The target is the Holliday junction resolvase RusA from Pseudobacteriovorax antillogorgiicola.

Target sequence: MPDISFTVPVEPTPKNSTKWGRGRAYTPAKVRNAAQAIRDYIKENYRGAPLDGPLGLDVVYYRRRPASKRKSKVWADTKPDEDNYTKLFKDALEGILWTNDSRISDGRYRKMFTDGPGRIEFRLWQLQE

Starting minibinder sequence: DNEFLARIEYDPERKELYVEVARRVPKKGFTISFTFRSRSLEELLRNLQIAYDQIPAPGLEEEKRRFFEEQARRIREEHARIQ

Here is the predicted structure of the unmutated complex.
């Protein structure tokens, strides 16, 4: 089985576990729309079945550099937290690239700034037993 | 404007061919790529077929077919050279 790599042209978006005080009337449309954009992009560019694992996953979240940050600063070391980016990403692709996100046993996740478009780059492979 | 790209390299330490095949969309860059390595011709061609089957090419089916046929030829030639 080949290793599979994607570049997804969607700004990294966190899925936070805590609803803010306006949750009764407030739907997190930003979260829903980002997840759908990721799903749509993968479906457009991949015709394979979801992989059943065990899986390795290597992800870089490229966040657009804020105007306040120096161009030499490569690592994004501020909120949102990496695990909140990863929560949205793994949930979005369940049933599409992996049968269940629990199949991902070996993961590497990085947050970085970019001067280009925000995007998510990742590599996915079958782990050997 | 859509393209398919490949890279085939010999790894002399592992005595394997390394193959990458990718779809490129103008102004967006590479969208999906597949990579594999083996010393087995059968395994290399099987993995090339998997990549072929999994990359959609609406409106480019003939271009995709010709591209992957050429990569199969290149893989056979490079595999023969290292035997």
């Amino acid at each position: 089985m080949p290793d599979i790599s994607f570049t997804v042209p969607v700004e990294p978006t966190p899925k936070n576990s805590t609803k803010w005080g306006r949750g009764r009337a407030y739907t997190p449309a930003k979260v829903r729309n980002a997840a759908q954009a990721i799903r749509d992009y993968i479906k457009e560019n991949y015709r394979g079945a979801p992989l059943d694992g065990p899986l390795g996953l290597d992800v870089v979240y490229y966040r657009r550099r804020p105007a306040s940050k120096r161009k030499s600063k490569v690592w994004a070391d501020t909120k949102p937290d990496e695990d909140n980016y990863t929560k949205l990403f793994k949930d979005a692709l369940e049933g599409i690239l992996w049968t269940n996100d629990s199949r991902i046993s070996d993961g590497r996740y990085r947050k970085m700034f970019t001067d280009g478009p925000g995007r998510i780059e990742f590599r996915l492979w079958q782990l050997q037993e | 404007d859509n393209e398919f790209l490949a890279r085939i390299e010999y790894d002399p330490e592992r005595k394997e061919l390394y193959v990458e095949v990718a779809r490129r969309v103008p102004k967006k860059g590479f969208t999906i790529s597949f990579t594999f390595r083996s010393r087995s011709l059968e395994e290399l061609l099987r993995n090339l077929q998997i990549a072929y089957d999994q990359i959609p090419a609406p409106g480019l089916e003939e271009e995709k077919r010709r591209f992957f046929e050429e990569q199969a030829r290149r893989i056979r030639e490079e595999h023969a050279r290292i035997q």

Every structure and binding outcome here is a computed prediction, not a measurement.

## Candidate 1: I32F+S33Q

What does I32F+S33Q, in the binder's third strand, do to the starting design?

Prediction: The modelled interface deteriorates sharply, so the starting design remains the reference, the best so far and the base for the next swaps. Binder I32 lies against target I4 and F6, whereas the bulkier F32 meets F6 and polar N45. Binder Q33 keeps serine's backbone hydrogen bond to target S5. The ring may fit this hydrophobic patch poorly, though the swaps are not tested separately.

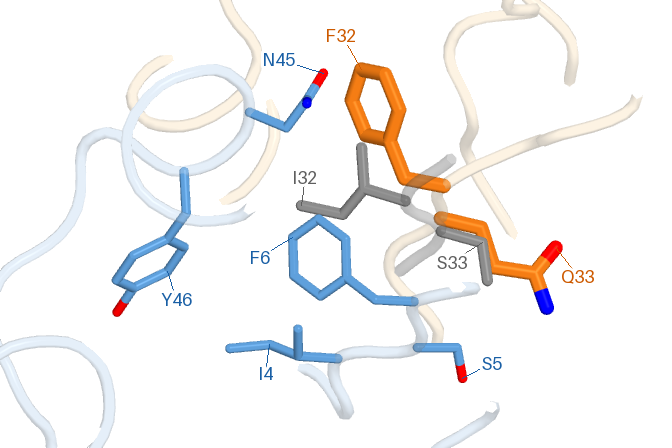
I32F+S33Q near target I4, S5, F6 and N45, with old side chains in gray, new ones in orange and target residues in blue. The close-ups each come from a single predicted structure, whose polar contacts are dashed; the text follows the consensus of the predictions, so the two can differ.

## Candidate 2: F34M

How does F34M, further along that strand, fare?

Prediction: The candidate is predicted to bind better and becomes the reference. Binder F34 rests on target P2 and I4, and methionine keeps both while also reaching Y46. Its flexible, nonpolar chain may settle more easily into this patch.

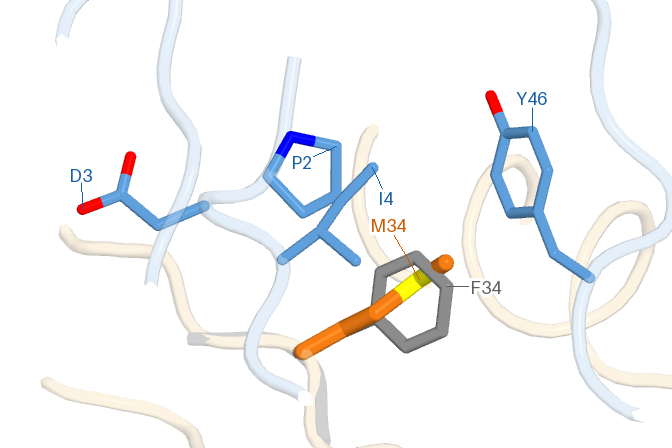
F34M beside target P2, I4 and Y46.

## Candidate 3: M34I+K64R

What about M34I+K64R, in the third strand and second helix?

Prediction: Expected affinity is much lower, and neither swap is kept. The shorter, branched I34 holds target P2 and I4 but loses Y46. Binder K64 has no lasting contact, while R64 brings its positive charge near target R47. Poorer packing, repulsion or both could be responsible.

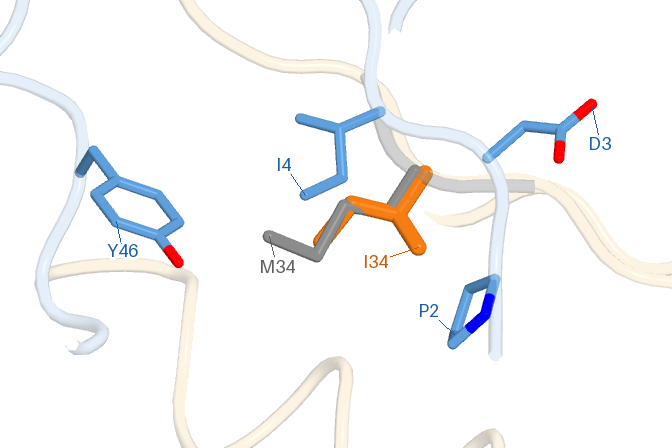
M34I beside target P2, I4 and Y46.

## Candidate 4: I50V

Does trimming a side chain in the first helix with I50V matter?

Prediction: Modelled affinity is about the same, so the reference keeps I50. Valine touches target M1 and P2 just as isoleucine does, suggesting that a slightly smaller hydrophobic group suffices.

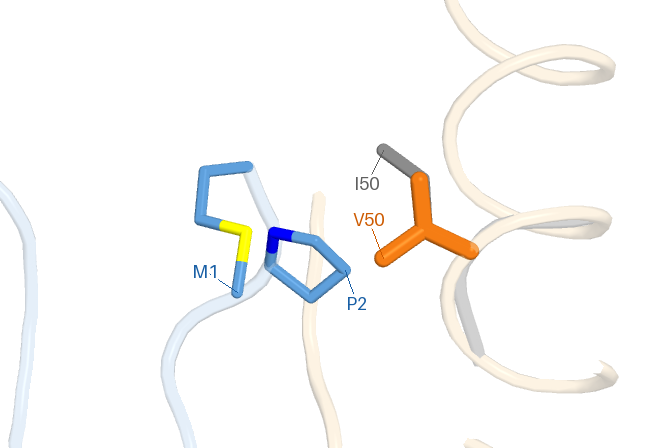
I50V next to target M1 and P2.

## Candidate 5: T31I+P56R

What happens with T31I+P56R, in the third strand and the loop between the helices?

Prediction: The modelled interface improves, and both swaps join the reference. Binder P56 sits against target N45 and R47. R56 extends this to E44 and Y46 and hydrogen bonds to the backbones of K43 and N45, despite sharing R47's charge. Unlike proline, arginine can donate hydrogen bonds, which may suit the exposed carbonyls where the target's helix ends.

Binder I31 trades threonine's hydrogen bond to target N45 for packing there, stays on Y41 and pairs with the backbone of T7. Either swap could supply the gain.

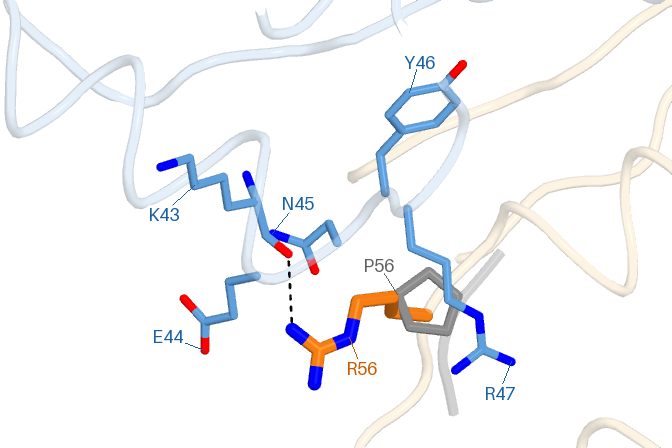
P56R along target residues K43 to R47.

## Candidate 6: T35A+R56K

How do the same strand and loop respond to T35A+R56K?

Prediction: This pair is expected to reduce affinity greatly and is dropped. In the reference, binder T35 pairs with the backbone of target D3, and R56 spans target K43 to R47. The candidate cannot be placed reliably on the target, so there are no new contacts to explain the loss.

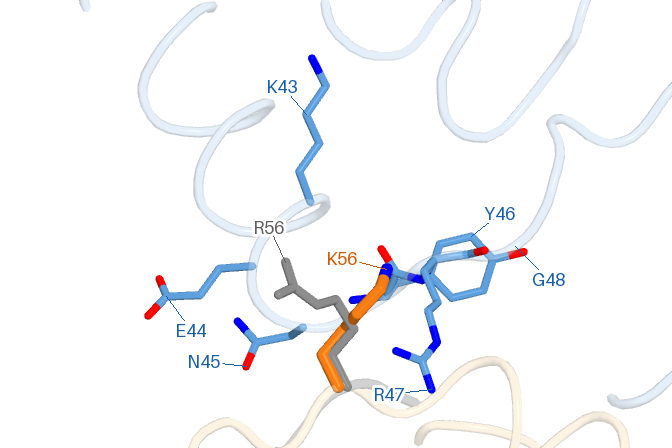
R56K overlaid on the reference pose, near target K43 to G48.

## Candidate 7: I8V+Q54L

What comes of I8V+Q54L, in the first strand and first helix?

Prediction: The design is predicted to bind far worse, leaving the reference in place. Binder I8 has no persistent target contact, while Q54 lies against target Y46 and G48 and bonds to the backbone of R47. That makes Q54L the natural suspect, but the new pose is too uncertain to tell, and I8V might affect the binder's own fold.

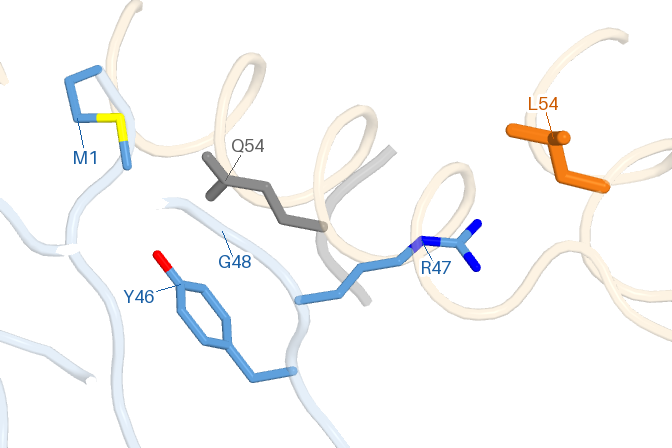
Q54L overlaid on the reference pose, near target Y46, R47 and G48.

## Candidate 8: R23Y+M34F

What if R23Y+M34F alters the second strand and returns phenylalanine to the third?

Prediction: Computed affinity is higher, making this the new reference. Binder R23 hydrogen bonds to target N45, which Y23 only grazes. F34 covers target P2, I4 and Y46 just as methionine does.

The new contacts arise elsewhere: binder K28 meets target Y41, and binder F30 meets V8 and P9, while binder I31 leaves Y41 and N45. This rearrangement may explain the gain, which cannot be assigned to either swap alone.

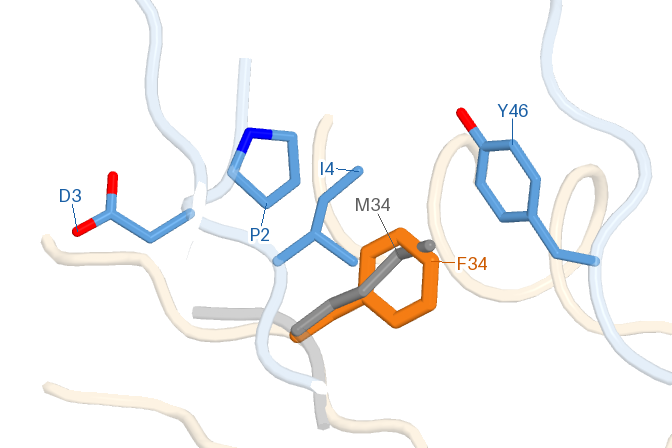
M34F beside target P2, I4 and Y46.

## Candidate 9: D53L+R56L

What does D53L+R56L do by removing charges from the first helix and the following loop?

Prediction: The modelled interface is about as good as before, and the reference stands. Binder L53 loses aspartate's backbone hydrogen bond to target R47. L56 retains the backbone bond to target N45 and lies along E44 to R47, so this position seems not to need a positive charge.

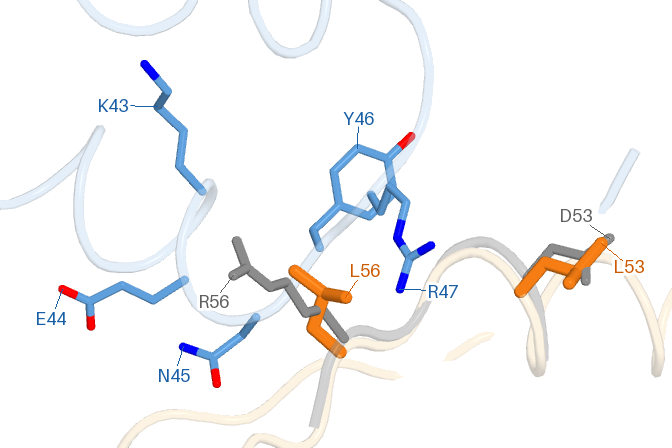
D53L+R56L along target K43 to R47.

## Candidate 10: I55V+R56E

And if I55V+R56E reverses the charge in that loop?

Prediction: Expected affinity hardly moves, so neither swap is adopted. Binder E56 keeps the backbone bond to target N45 and adds a salt bridge to R47, while position 55 stays marginal. Binder I32 loses target I4 and binder F34 loses Y46, perhaps offsetting the attraction.

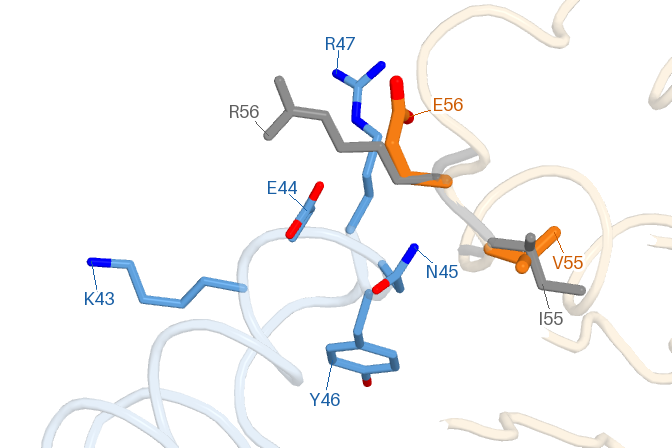
I55V+R56E near target N45 and R47.

## Candidate 11: I31P+Q54L

How does I31P+Q54L, in the third strand and first helix, compare?

Prediction: The modelled interface deteriorates, and the pair is discarded. Binder L54 keeps target Y46 and the backbone bond to R47 but loses G48. Binder P31 still bonds to target T7, yet its neighbor F30 comes away from target F6, V8 and P9. Proline's rigid backbone may distort the strand, although leucine could share the blame.

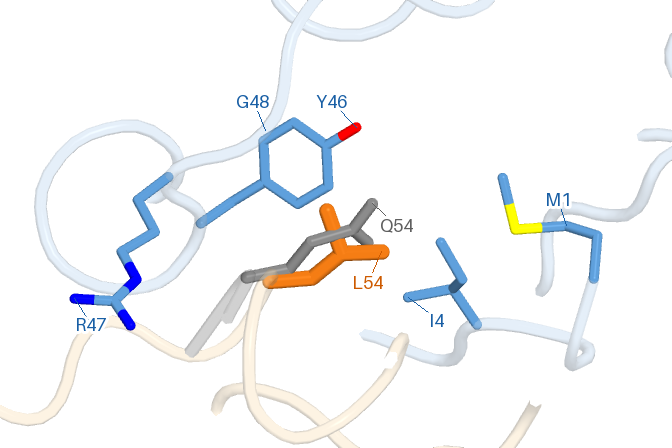
Q54L near target Y46, R47 and G48.

## Candidate 12: Q54K+I55V

What is the effect of Q54K+I55V, where the first helix ends?

Prediction: The candidate is expected to bind about equally well, and the reference is retained. Binder K54 preserves the backbone bond to target R47 and exchanges glutamine's G48 contact for a hydrogen bond to Y46. A long chain with a polar tip seems to suit this spot. V55, like isoleucine, only brushes the target.

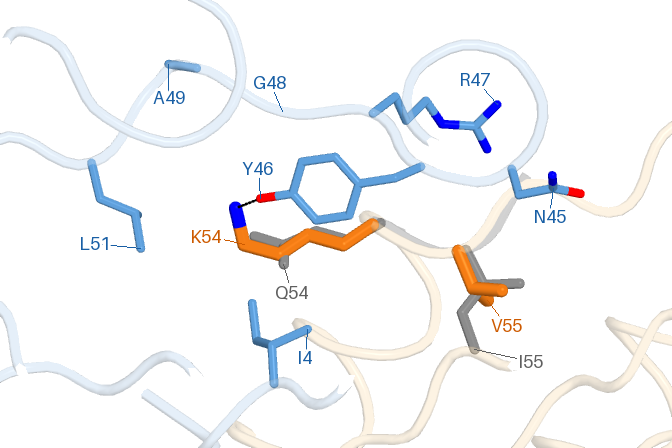
Q54K+I55V near target N45 to G48.

## Candidate 13: I31L+T35E

Does I31L+T35E change how the third strand performs?

Prediction: Modelled affinity is essentially unchanged, so the swaps are left behind. Binder L31 and E35 keep the backbone bonds to target T7 and D3, respectively. Glutamate gains a salt bridge to target R123 but also sits near the negative D3, and those effects may cancel.

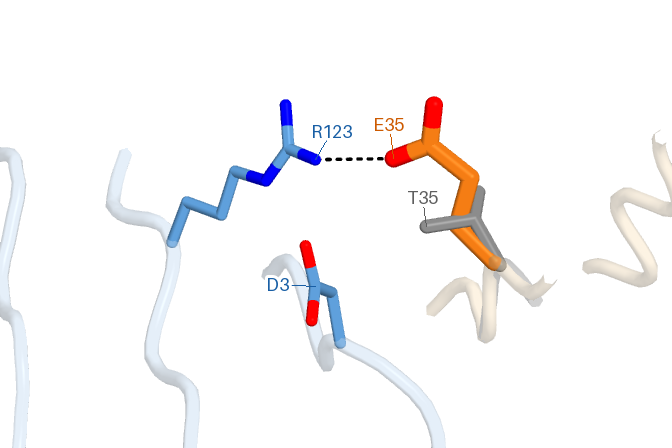
T35E with target D3 and R123.

## Candidate 14: I31S+F34N

What happens when I31S+F34N makes that strand more polar?

Prediction: The pair is expected to reduce affinity and is not kept. Of binder F34's target partners P2, I4 and Y46, asparagine retains only P2. The binder shifts, with S31 pairing to target S5 instead of T7 and F30 leaving target V8, P9 and Y41. Nonpolar side chains may help hold the strand in register.

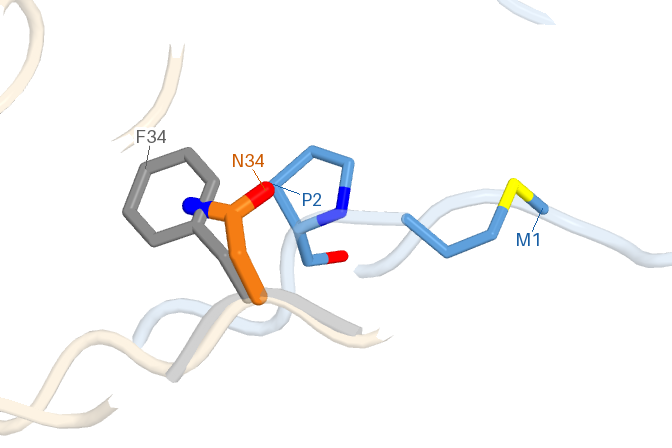
F34N near target M1 and P2, with the old binder overlaid on the new pose.

## Candidate 15: I31L+Q54R

Where does I31L+Q54R, in the third strand and first helix, land?

Prediction: It is predicted to bind much like the reference, which stays. Binder L31 keeps its backbone bond to target T7. R54 keeps the one to target R47, gives up G48, reaches M1 and hydrogen bonds to Y46 and the backbone of A49. The contacts do not explain why these additions bring no gain.

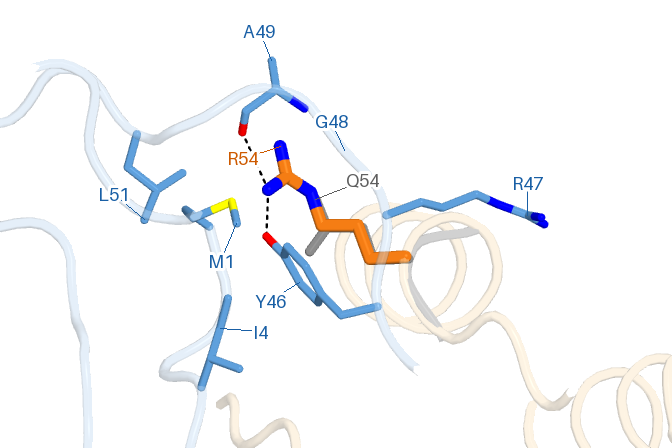
Q54R among target M1, Y46, R47 and A49.

## Candidate 16: S33T+F34A

What does S33T+F34A do in the middle of the third strand?

Prediction: Computed affinity is similar, and the reference carries on. Binder T33 preserves the backbone bond to target S5. A34 merely skims target P2, D3 and I4, where phenylalanine packs against P2, I4 and Y46. A large side chain is apparently dispensable here, perhaps because the strand pairing survives or threonine, which favors strands, compensates.

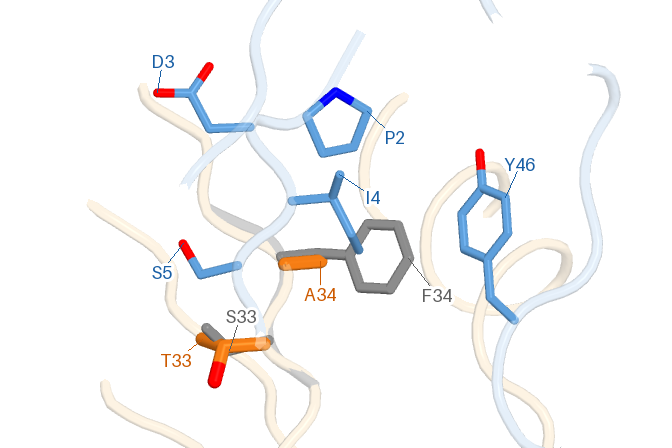
S33T+F34A beside target P2 to S5 and Y46.

## Candidate 17: I55L+K64T

How about I55L+K64T, in the loop and second helix?

Prediction: The modelled interface neither improves nor deteriorates appreciably, so the reference is unchanged. Binder L55 turns a glancing contact into a backbone hydrogen bond with target R47, and T64 removes lysine's like charge near that residue. Meanwhile, binder I32 and F34 lose target Y46, which may cancel any benefit.

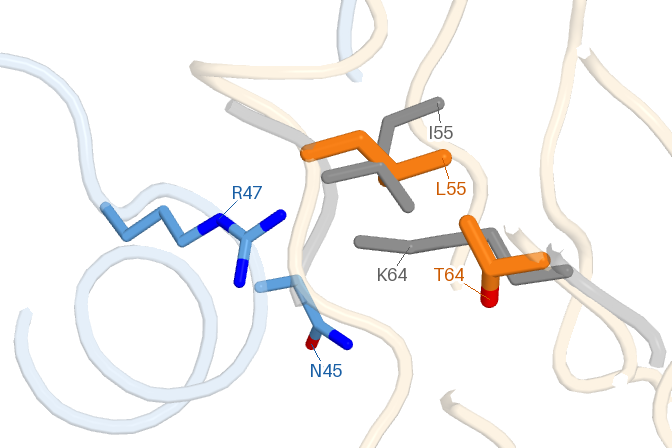
I55L+K64T with target N45 and R47.

## Candidate 18: F30I+I55V

What follows from F30I+I55V, in the third strand and the loop between the helices?

Prediction: Expected affinity is far lower, and both swaps are rejected. Binder F30 spreads across target F6, V8, P9, Y41 and N45, whereas I30 only grazes T7. V55 remains peripheral. Because I55V also appears in candidates 10 and 12, which change little, losing the broad aromatic ring is the likelier cause.

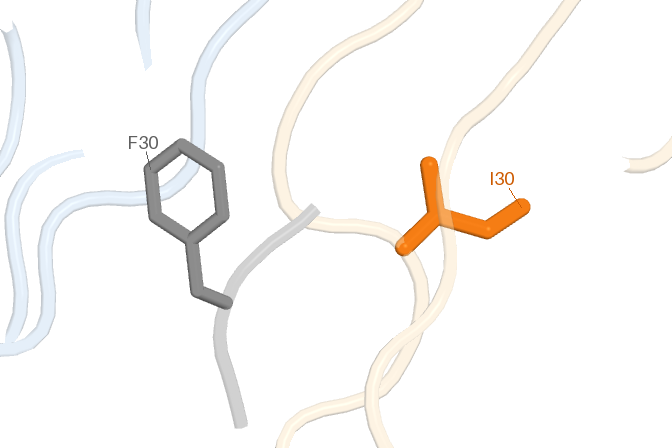
F30I with the old binder overlaid on the new pose and no target residue near enough to draw.

## Candidate 19: K64E

What does reversing a charge in the second helix with K64E do?

Prediction: The design is predicted to bind worse, so K64 stays. Glutamate replaces a like-charge encounter with a salt bridge to target R47. However, binder F30, I31 and F34 lose their packing against target V8, T7 and Y46, respectively. The new attraction may draw the binder away from its best fit along the strand.

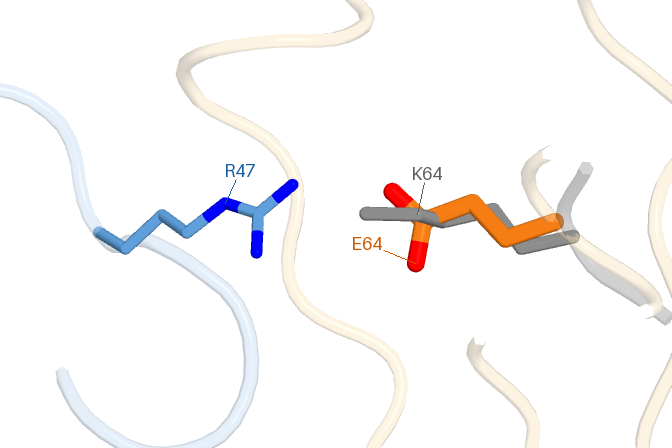
K64E with target R47.

## The overall best design

Candidate 8 is the best design, differing from the start by R23Y+T31I+P56R. It is predicted to bind far better than the starting design, and its interface is modelled with confidence.

Final sequence: DNEFLARIEYDPERKELYVEVAYRVPKKGFIISFTFRSRSLEELLRNLQIAYDQIRAPGLEEEKRRFFEEQARRIREEHARIQ

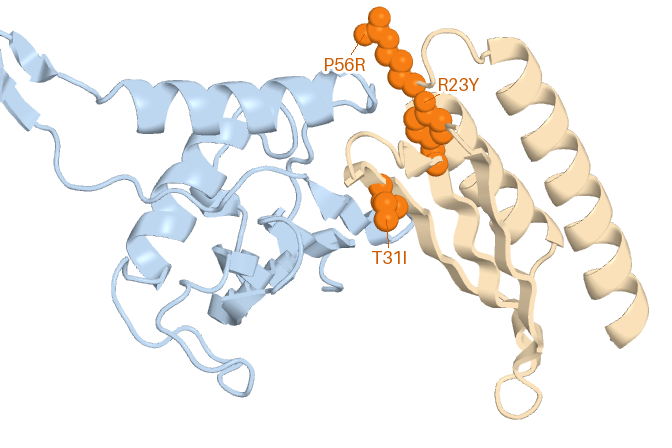
The final complex, with the target in pale blue, the binder in pale orange and the side chains of R23Y+T31I+P56R as orange spheres.

## What this target wants from a binder

The predictions favor a binder that lays a strand alongside the target's own, with binder positions 31, 33 and 35 bonding to the backbones of target T7, S5 and D3. Nonpolar side chains surround this pairing. An aromatic ring at binder position 30 appears especially important, covering the target patch from F6 and P9 to Y41. Binder I32 and F34 cover target I4 and Y46, while binder F36, N47 and I50 gather around target P2. Position 34 can accept methionine or even alanine in some settings, and valine serves at 50.

At the target's N45 to G48 loop, the predictions favor backbone hydrogen bonds from binder positions 53, 54 and 56. Position 54 suits a long side chain with a polar tip, such as glutamine, lysine or arginine. Position 56 accommodates arginine, leucine or glutamate, all of which bond to the backbone of target N45 as the starting proline does not.

The predictions disfavor losing the ring at binder position 30. They also cast doubt on proline or serine at 31, phenylalanine at 32, isoleucine or asparagine at 34, and leucine at 54, though each comes with a second swap. Even the mild-looking T35A+R56K fares badly. New salt bridges to target R47 or R123 bring no predicted gain in these candidates, so preserving strand pairing and the packing around it looks more valuable than matching charges.